The target is Bm9891, a protein from the Onchocercidae, and the binder is a nanobody; residues are numbered sequentially along each chain.

Target sequence: MLYVRKRDEQIYTPLHIIPPSLTGFIQAVVEKFGVESDKISGLFKQCTKGVTVKLDDDMLKHYCNEDTFIIDIEQAQDDPSCCTVTLIELPPTHFSQAT
Starting binder sequence: QVQLVETGGGLVQPGGSLKLSCAASGSTSGIDTMGWYRQAPGKQRELVATMLDGTVLRSEDSVKGRFTISRDNAKNTVYLQMNSLKPEDTAVYYCNAKDFGYPRGNYWGQGTQVTVSS

Predicted structure:
């Protein structure tokens, strides 16, 4: 399970990703947000340093330990009939001193 | 670049069966989803079924129980087993493959004709 919110929302909602994989993630996003699975053309993670990477099974296995993200579901720039889904890492709100 | 080649279309009687194949070639290591769409004359292209790896993501309600999508990842090939065919299944069937990478890829085959008639 991981927790997501839209950029302009304050309240997180759980995503039940079963199994913790790209397939499970797509199905959870479809169920929670009403996206059509065949319209998804990209799955990404955006890191706090601004790097964007392709989301994969190993990352989802790691994140399905109550991690939190902003979820961004955007119309694909090159095909407006498709969308991309990005998990955005949250910056530390007021503390970044963890070692 | 990825090239997709569909085979297995043809003329079949109602209640008959066909198996479509789609082989991907080229830069195939990044392909995430493969699937089948169809376009009947005068209609928009519609989804038939898609899968990611070994899992079916979606299948159209009108074909559930009659059509089965499967994939051989070692061969980069997706299949559509079509059973209990009906005249309304008459269409051009297109293979699709998507690469979720950056930049993204969205590839289509040339299509194969399936005709179901008496």
């Amino acid at each position: 399970m991981l927790y997501v919110r839209k950029r302009d929302e304050q309240i997180y909602t759980p995503l039940h990703i079963i199994p913790p994989s790209l397939t499970g993630f797509i199905q959870a996003v479809v169920e929670k947000f009403g996206v059509e699975s065949d319209k998804i053309s990209g799955l990404f993670k955006q890191c706090t340093k601004g790097v964007t990477v392709k989301l994969d099974d190993d990352m989802l296995k790691h994140y399905c330990n109550e991690d939190t993200f902003i979820i961004d579901i955007e119309q694909a720039q090159d095909d407006p009939s498709c969308c991309t889904v990005t998990l955005i890492e949250l910056p530390p709100t007021h503390f970044s001193q963890a070692t | 670049q990825v090239q997709l080649v569909e085979t297995g279309g043809g003329l079949v009687q109602p209640g008959g069966s066909l198996k479509l194949s789609c082989a991907a070639s080229g830069s195939t290591s990044g392909i995430d989803t493969m699937g089948w769409y169809r376009q009947a004359p005068g209609k928009q292209r519609e989804l038939v079924a898609t899968m990611l790896d070994g899992t079916v993501l979606r299948s159209e309600d009108s074909v559930k129980g009659r059509f089965t999508i499967s994939r051989d990842n070692a061969k980069n090939t997706v299949y559509l087993q079509m059973n209990s065919l009906k005249p309304e299944d008459t269409a051009v069937y297109y293979c699709n493959a998507k690469d979720f990478g950056y930049p993204r890829g969205n590839y289509w085959g040339q299509g194969t004709q399936v005709t179901v008639s008496s």

Every structure described here, and every gain, loss or neutral result, is a computational estimate rather than a measurement.

Against Bm9891, the replacement Asp32Tyr in CDR1 makes for a worse binder, by prediction. In the starting design, which serves as the first template, the binder's Asp32 forms a salt bridge with the target's Lys54. Tyr32 has no negative charge to offer that lysine, which probably accounts for at least part of the loss. The model does not settle on a placement for the variant, so no new contacts can be assigned to the tyrosine. The starting design remains the template.

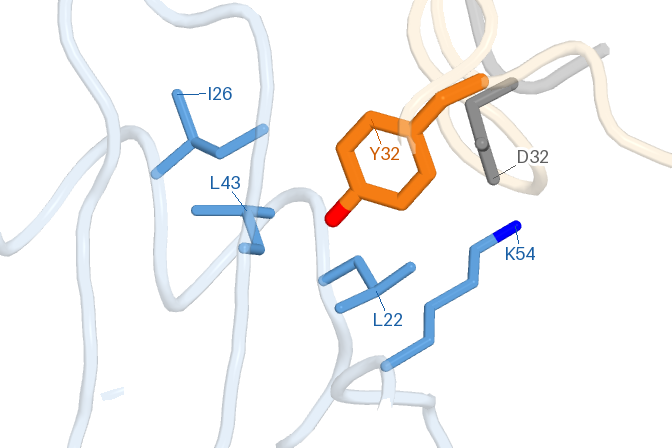
Close-up of Asp32Tyr, laid onto the earlier design's pose, with the old side chain in gray, the new one in orange and the target's Leu22, Ile26, Leu43 and Lys54 in blue. In every panel, a dashed line is a polar contact in that particular model; some don't hold up in repeat predictions, and the text doesn't count them.

The Asp32Phe + Phe100Leu change, which pairs a CDR1 replacement with one in CDR3, seems to hurt predicted binding. In the template, Asp32 holds its salt bridge with the target's Lys54, while Phe100 rests against the target's Ser41, Gly42 and Leu43. Phe32 cannot make a salt bridge, and Leu100 is nonpolar but lacks an aromatic ring. Either difference could contribute, and the variant does not separate them. Its binding pose is also uncertain, leaving the new contacts undefined. The template is unchanged.

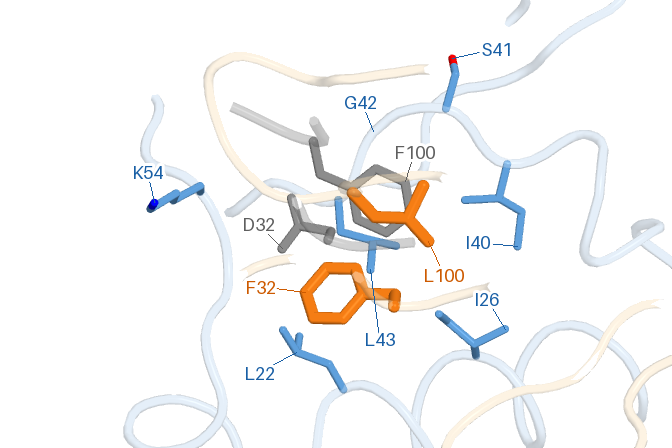
Close-up of Asp32Phe + Phe100Leu, with the target's Leu22, Ile26, Ile40, Ser41, Gly42, Leu43 and Lys54.

If Phe100His were made in CDR3, binding of this nanobody to the target would probably be compromised, according to the prediction. The template's Phe100 covers Ser41, Gly42 and Leu43 of the target. Histidine keeps an aromatic ring but is smaller and more polar, which likely suits the contact with Leu43 less well. No reliable pose emerges for the variant, so where His100 would sit remains open. The starting design is again retained.

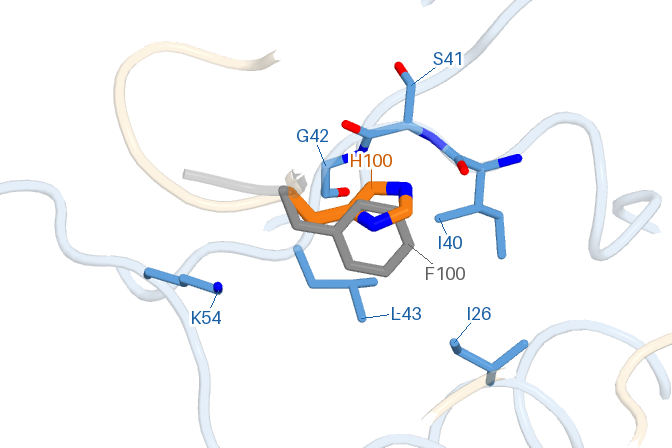
Close-up of Phe100His, laid onto the earlier design's pose, with the target's Ile26, Ile40, Ser41, Gly42, Leu43 and Lys54.

The replacement Arg104Tyr, also in CDR3, weakens predicted affinity for the target. In the template, Arg104 forms a salt bridge with the target's Asp78, hydrogen-bonds to Ser41 and lies against Phe44 and Thr84. Tyrosine is large enough to reach across a surface, but it carries no positive charge to pair with Asp78, a plausible reason for the loss. The predicted placement is too uncertain to show which contacts Tyr104 might make instead. The template stays as it is.

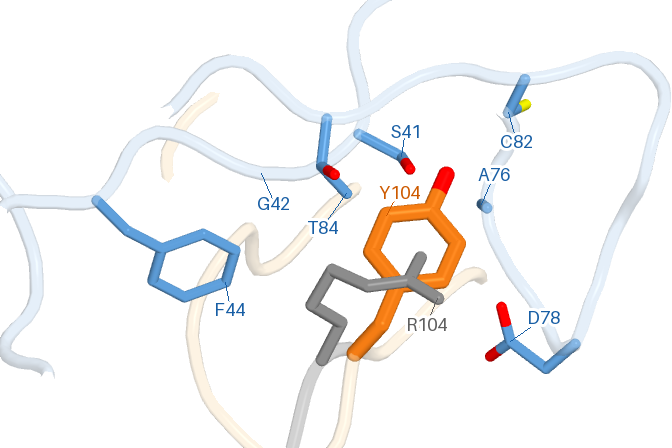
Close-up of Arg104Tyr, laid onto the earlier design's pose, with the target's Ser41, Gly42, Phe44, Ala76, Asp78, Cys82 and Thr84.

Against Bm9891, Arg104His makes for a better binder in the prediction, and this variant becomes the new template. His104 exchanges the arginine's salt bridge with the target's Asp78 for a hydrogen bond to the same residue, and it still touches Ser41, Phe44 and Thr84. Other parts of the binder gain contacts: Tyr37, in the framework, hydrogen-bonds to the target's Asp38, and Phe100 reaches Ile26 and forms a backbone-to-backbone hydrogen bond with Leu43. These added contacts may explain the improvement, although they do not show why histidine in particular brings them about.

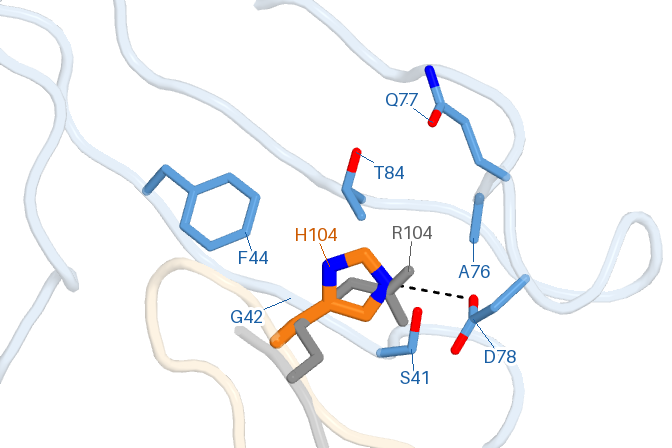
Close-up of Arg104His, with the target's Ser41, Gly42, Phe44, Ala76, Gln77, Asp78 and Thr84.

The Phe100Gln change seems to hurt, and the predicted loss is large. In the current template, Phe100 contacts the target's Ile26, Ile40, Ser41, Gly42 and Leu43, and its backbone hydrogen-bonds to that of Leu43. Glutamine replaces a nonpolar ring with a polar, flexible chain, probably a poor exchange beside two isoleucines and a leucine. The model finds no trustworthy pose for this variant, so the fate of each contact cannot be followed. The Arg104His design remains the template.

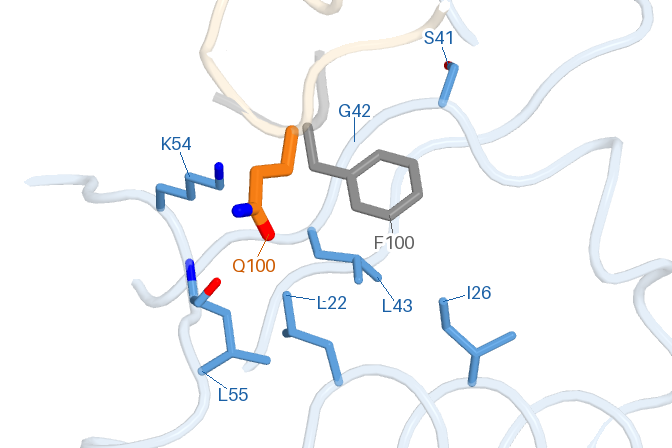
Close-up of Phe100Gln, laid onto the earlier design's pose, with the target's Leu22, Ile26, Ser41, Gly42, Leu43, Lys54 and Leu55.

If Tyr102Asn were made in CDR3, binding to the target would probably be much improved, according to the prediction. The variant is carried forward as the new template. Tyr102 lies against the target's Phe44 and Thr52, whereas Asn102 makes only slight contact with Ser41. Nearby, His104 gives up its contacts with Ser41 and Phe44 but now lies against Asp78. On balance, the listed contacts shrink, so they do not explain the large gain. What the result does suggest is that the tyrosine's contacts are dispensable here.

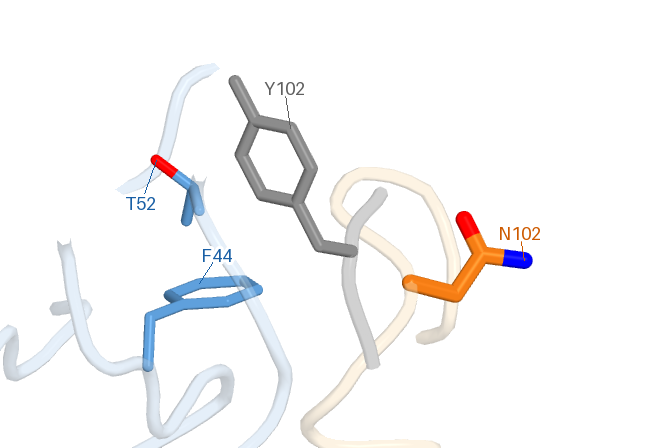
Close-up of Tyr102Asn, with the target's Phe44 and Thr52.

The replacement Asp32Ala greatly weakens predicted affinity for the target. It returns to the CDR1 position where aspartate forms a salt bridge with the target's Lys54. Alanine is small and uncharged, and Ala32 keeps no lasting contact with the target. Losing the negative charge opposite Lys54 is the likely reason, consistent with the poorer predictions for Tyr32 and for the variant containing Phe32. The Tyr102Asn design remains the template.

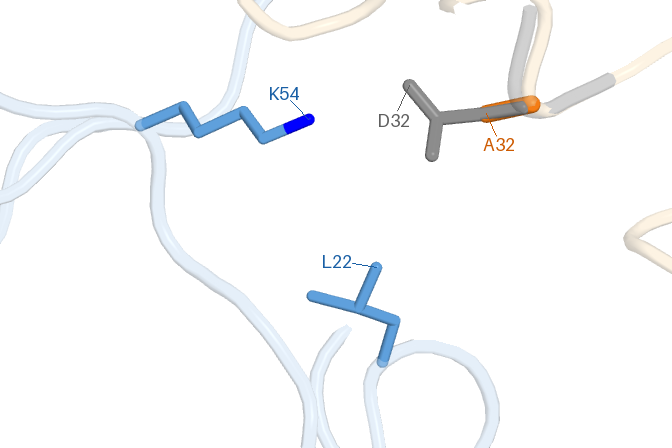
Close-up of Asp32Ala, with the target's Leu22 and Lys54.

Against Bm9891, Lys98Trp + Asp99Glu makes for a far worse binder in the prediction. Both replacements are in CDR3. In the template, the Lys98 side chain hydrogen-bonds to the backbone of the target's Asp38 and also touches Ser41, while Asp99 forms a salt bridge with the target's Lys54. In the variant, the binder adopts a different pose: Trp98 lies against Thr48, Pro92 and Phe95, and Glu99 has no durable contact with the target. The original interactions are lost along with the original pose, but the pair does not reveal which replacement is responsible. The template is not replaced.

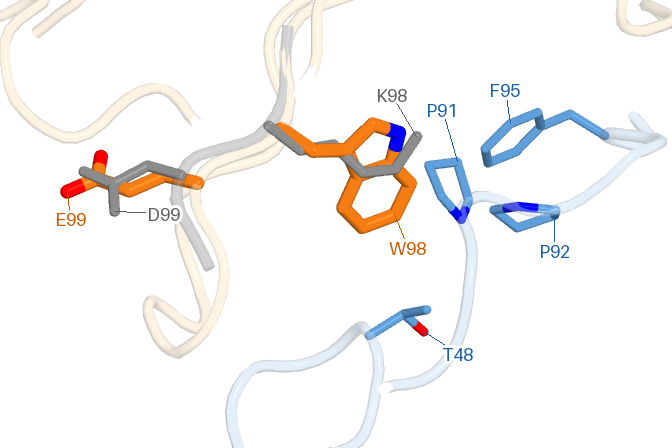
Close-up of Lys98Trp + Asp99Glu, with the old binder laid onto the new pose and the target's Thr48, Pro91, Pro92 and Phe95.

The Arg58Lys + Pro103Tyr change, with one replacement in CDR2 and the other in CDR3, seems to help predicted binding, and the variant becomes the new template. Lys58 preserves the salt bridges that Arg58 makes with the target's Glu36 and Asp38, as expected when one positive charge replaces another. At position 103, proline has only marginal contact with Asp78, while tyrosine lies against Phe44. That added aromatic contact may contribute to the gain, but the two replacements arrive together and their effects are not separated here.

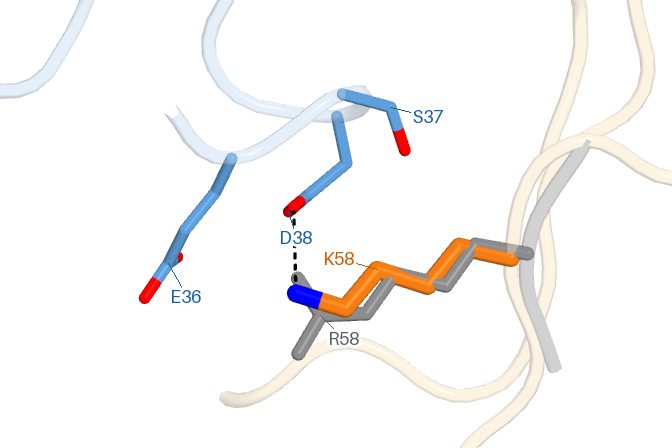
Close-up of Arg58Lys, with the target's Glu36, Ser37 and Asp38.

If Tyr103Pro + His104Lys were made in CDR3, binding to the target would probably be compromised, according to the prediction. The first replacement restores the proline of the earlier design. Tyr103 lies against the target's Phe44, whereas Pro103 has only light contact with Phe44, Gln77 and Asp78. At the neighboring position, Lys104 still touches Asp78 but no longer has the histidine's hydrogen bond to it. Both contacts are therefore reduced, and this variant alone cannot apportion the loss. The template keeps Tyr103 and His104.

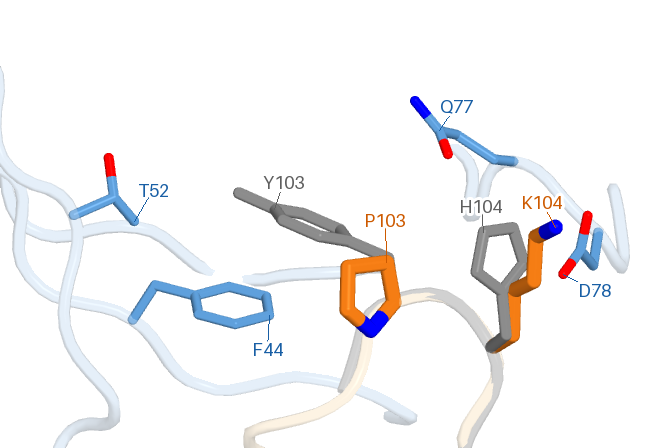
Close-up of Tyr103Pro + His104Lys, with the target's Phe44, Thr52, Gln77 and Asp78.

The replacement Leu57His in CDR2 greatly weakens predicted affinity for the target. Leu57 lies against the target's Ile26, and His57 still does so, but a more polar side chain is probably less favorable against that nonpolar residue. Contacts elsewhere also disappear: the Gly30 backbone loses its hydrogen bond to Lys54, Leu52 loses its contact with Leu22, and Lys58 loses its salt bridge with Glu36. The damage thus extends beyond the replaced residue. The template is retained.

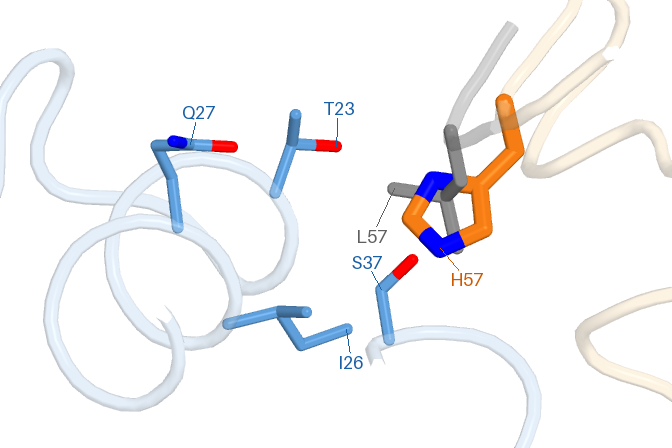
Close-up of Leu57His, with the target's Thr23, Ile26, Gln27 and Ser37.

Against Bm9891, His104Lys on its own makes for an essentially unchanged binder in the prediction. Lys104 keeps contact with the target's Asp78 but loses the hydrogen bond, and the Gly30 backbone no longer hydrogen-bonds to Lys54. A positively charged lysine is compatible with the negative charge of Asp78, which may offset those losses. Because this replacement alone costs little, the decline seen with Tyr103Pro + His104Lys more likely involves the proline, though an effect of the combination remains possible. With no clear gain, the template stays in place.

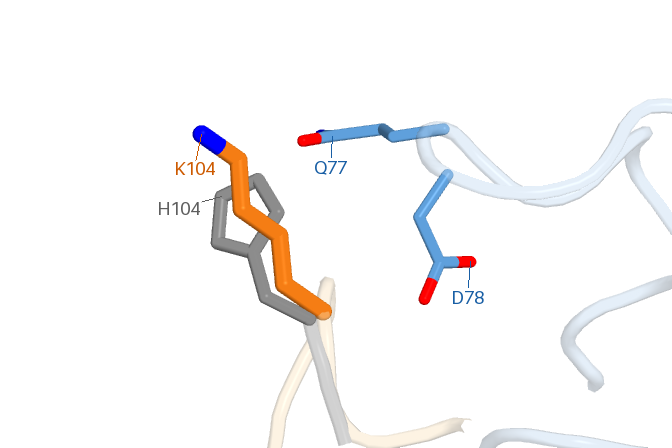
Close-up of His104Lys, with the target's Gln77 and Asp78.

The Gly101Trp change in CDR3 seems to hurt, with a large predicted loss. Gly101 has only slight contact with the target's Phe44 and Lys54. Tryptophan puts the bulkiest of the standard side chains where there was none, so crowding is a reasonable explanation. It remains an inference, because the model offers no dependable pose in which a clash or a new contact could be identified. The template is unaffected.

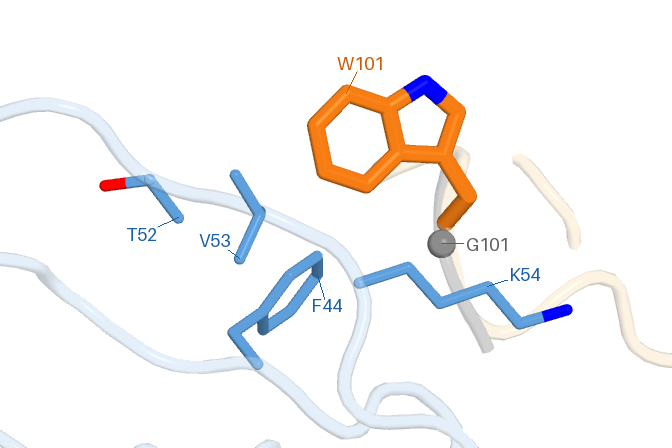
Close-up of Gly101Trp, with the target's Phe44, Thr52, Val53 and Lys54.

If Phe100Ile were made in CDR3, binding to the target would probably be badly compromised, according to the prediction. The template's Phe100 touches the target's Ile26, Ile40, Ser41, Gly42 and Leu43, and its backbone hydrogen-bonds to that of Leu43. Isoleucine is also nonpolar, so hydrophobicity alone does not appear to be enough; the larger aromatic ring probably matters too. The variant's pose is poorly defined, and its contacts cannot be compared directly. Phe100 therefore stays in the template.

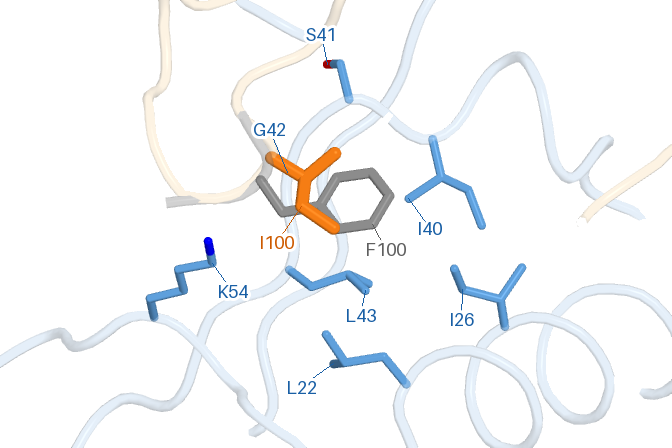
Close-up of Phe100Ile, with the target's Leu22, Ile26, Ile40, Ser41, Gly42, Leu43 and Lys54.

The replacement Tyr103Leu leaves predicted affinity for the target about as it is. Tyr103 lies against the target's Phe44 in CDR3, and Leu103 makes the same contact. A sizable nonpolar side chain seems able to stand in for the tyrosine, so neither the aromatic ring nor the hydroxyl group appears essential at this position. The variant offers no clear advantage, and the template keeps Tyr103.

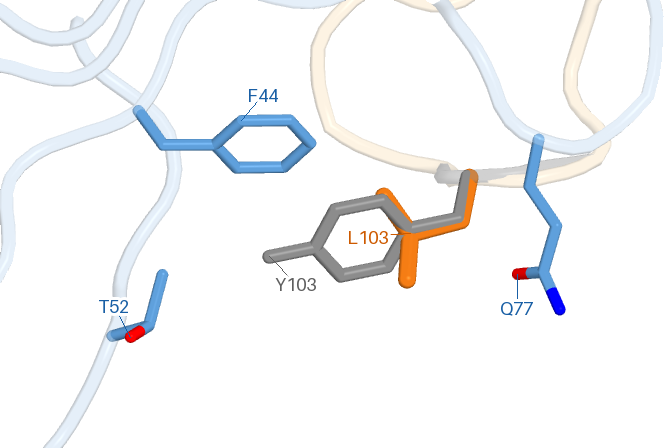
Close-up of Tyr103Leu, with the target's Phe44, Thr52 and Gln77.

Against Bm9891, Leu52Phe + Thr55Asn makes for a far worse binder in the prediction. Both replacements are in CDR2. Leu52 lies against the target's Leu22 and Thr23, and Thr55 has a marginal contact with Thr23. Phenylalanine is bulkier than leucine, and asparagine is more polar than threonine; either could disturb this part of the interface. The pose is not predicted with confidence, and the two effects cannot be separated. The template is not replaced.

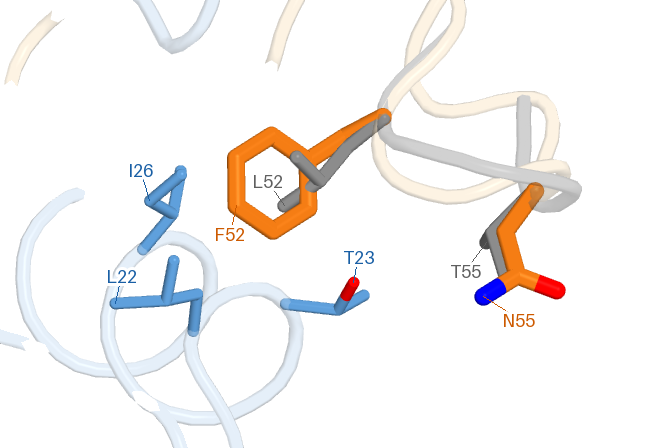
Close-up of Leu52Phe + Thr55Asn, laid onto the earlier design's pose, with the target's Leu22, Thr23 and Ile26.

The best design overall is the variant that introduces Arg58Lys + Pro103Tyr on top of Arg104His and Tyr102Asn. It is predicted to bind far better than the starting design, and its modeled interface is confident.

Final binder sequence: QVQLVETGGGLVQPGGSLKLSCAASGSTSGIDTMGWYRQAPGKQRELVATMLDGTVLKSEDSVKGRFTISRDNAKNTVYLQMNSLKPEDTAVYYCNAKDFGNYHGNYWGQGTQVTVSS

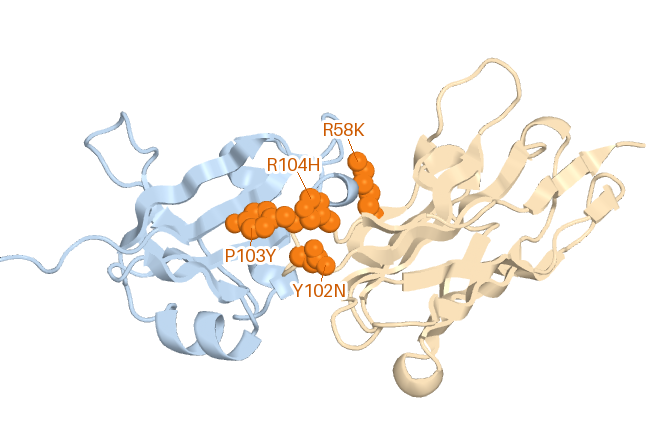
The whole final complex, with the target in pale blue, the binder in pale orange and the side chains that differ from the start as orange spheres.

Taken together, the predictions favor a binder that places Phe100 against the target's Ile26, Ile40, Ser41, Gly42 and Leu43. Histidine, glutamine and isoleucine all fare worse there, as does leucine when paired with Asp32Phe. A large, nonpolar aromatic side chain is therefore the best-supported choice. Asp32 is similarly important: its negative charge faces the target's Lys54, and no uncharged replacement tried there preserves the predicted binding.

In CDR2, the predictions favor leucine at position 57, against Ile26, and a positive charge at position 58, near Glu36 and Asp38. Lysine retains both salt bridges at position 58, but its separate effect on affinity is unknown. Leu52 and Thr55 are best kept for now, although they are tested only as a pair. The same caution applies to Lys98 and Asp99, whose joint replacement shifts the whole pose.

The rest of CDR3 is more varied. Position 101 favors glycine over tryptophan, and position 102 favors asparagine over tyrosine for reasons the contacts do not reveal. At position 103, tyrosine and leucine perform alike against Phe44, while proline appears less suitable, though it is never tested alone against them. At position 104, near Asp78, histidine improves on arginine and lysine roughly matches histidine in a later template, whereas tyrosine is unfavorable in the starting design. The main things to avoid are losing the negative charge at Asp32, substituting Phe100, placing a polar side chain at Leu57 and adding great bulk at Gly101. The binder's Asp53 also lies near the target's Asp57, a pairing of like charges that remains untested.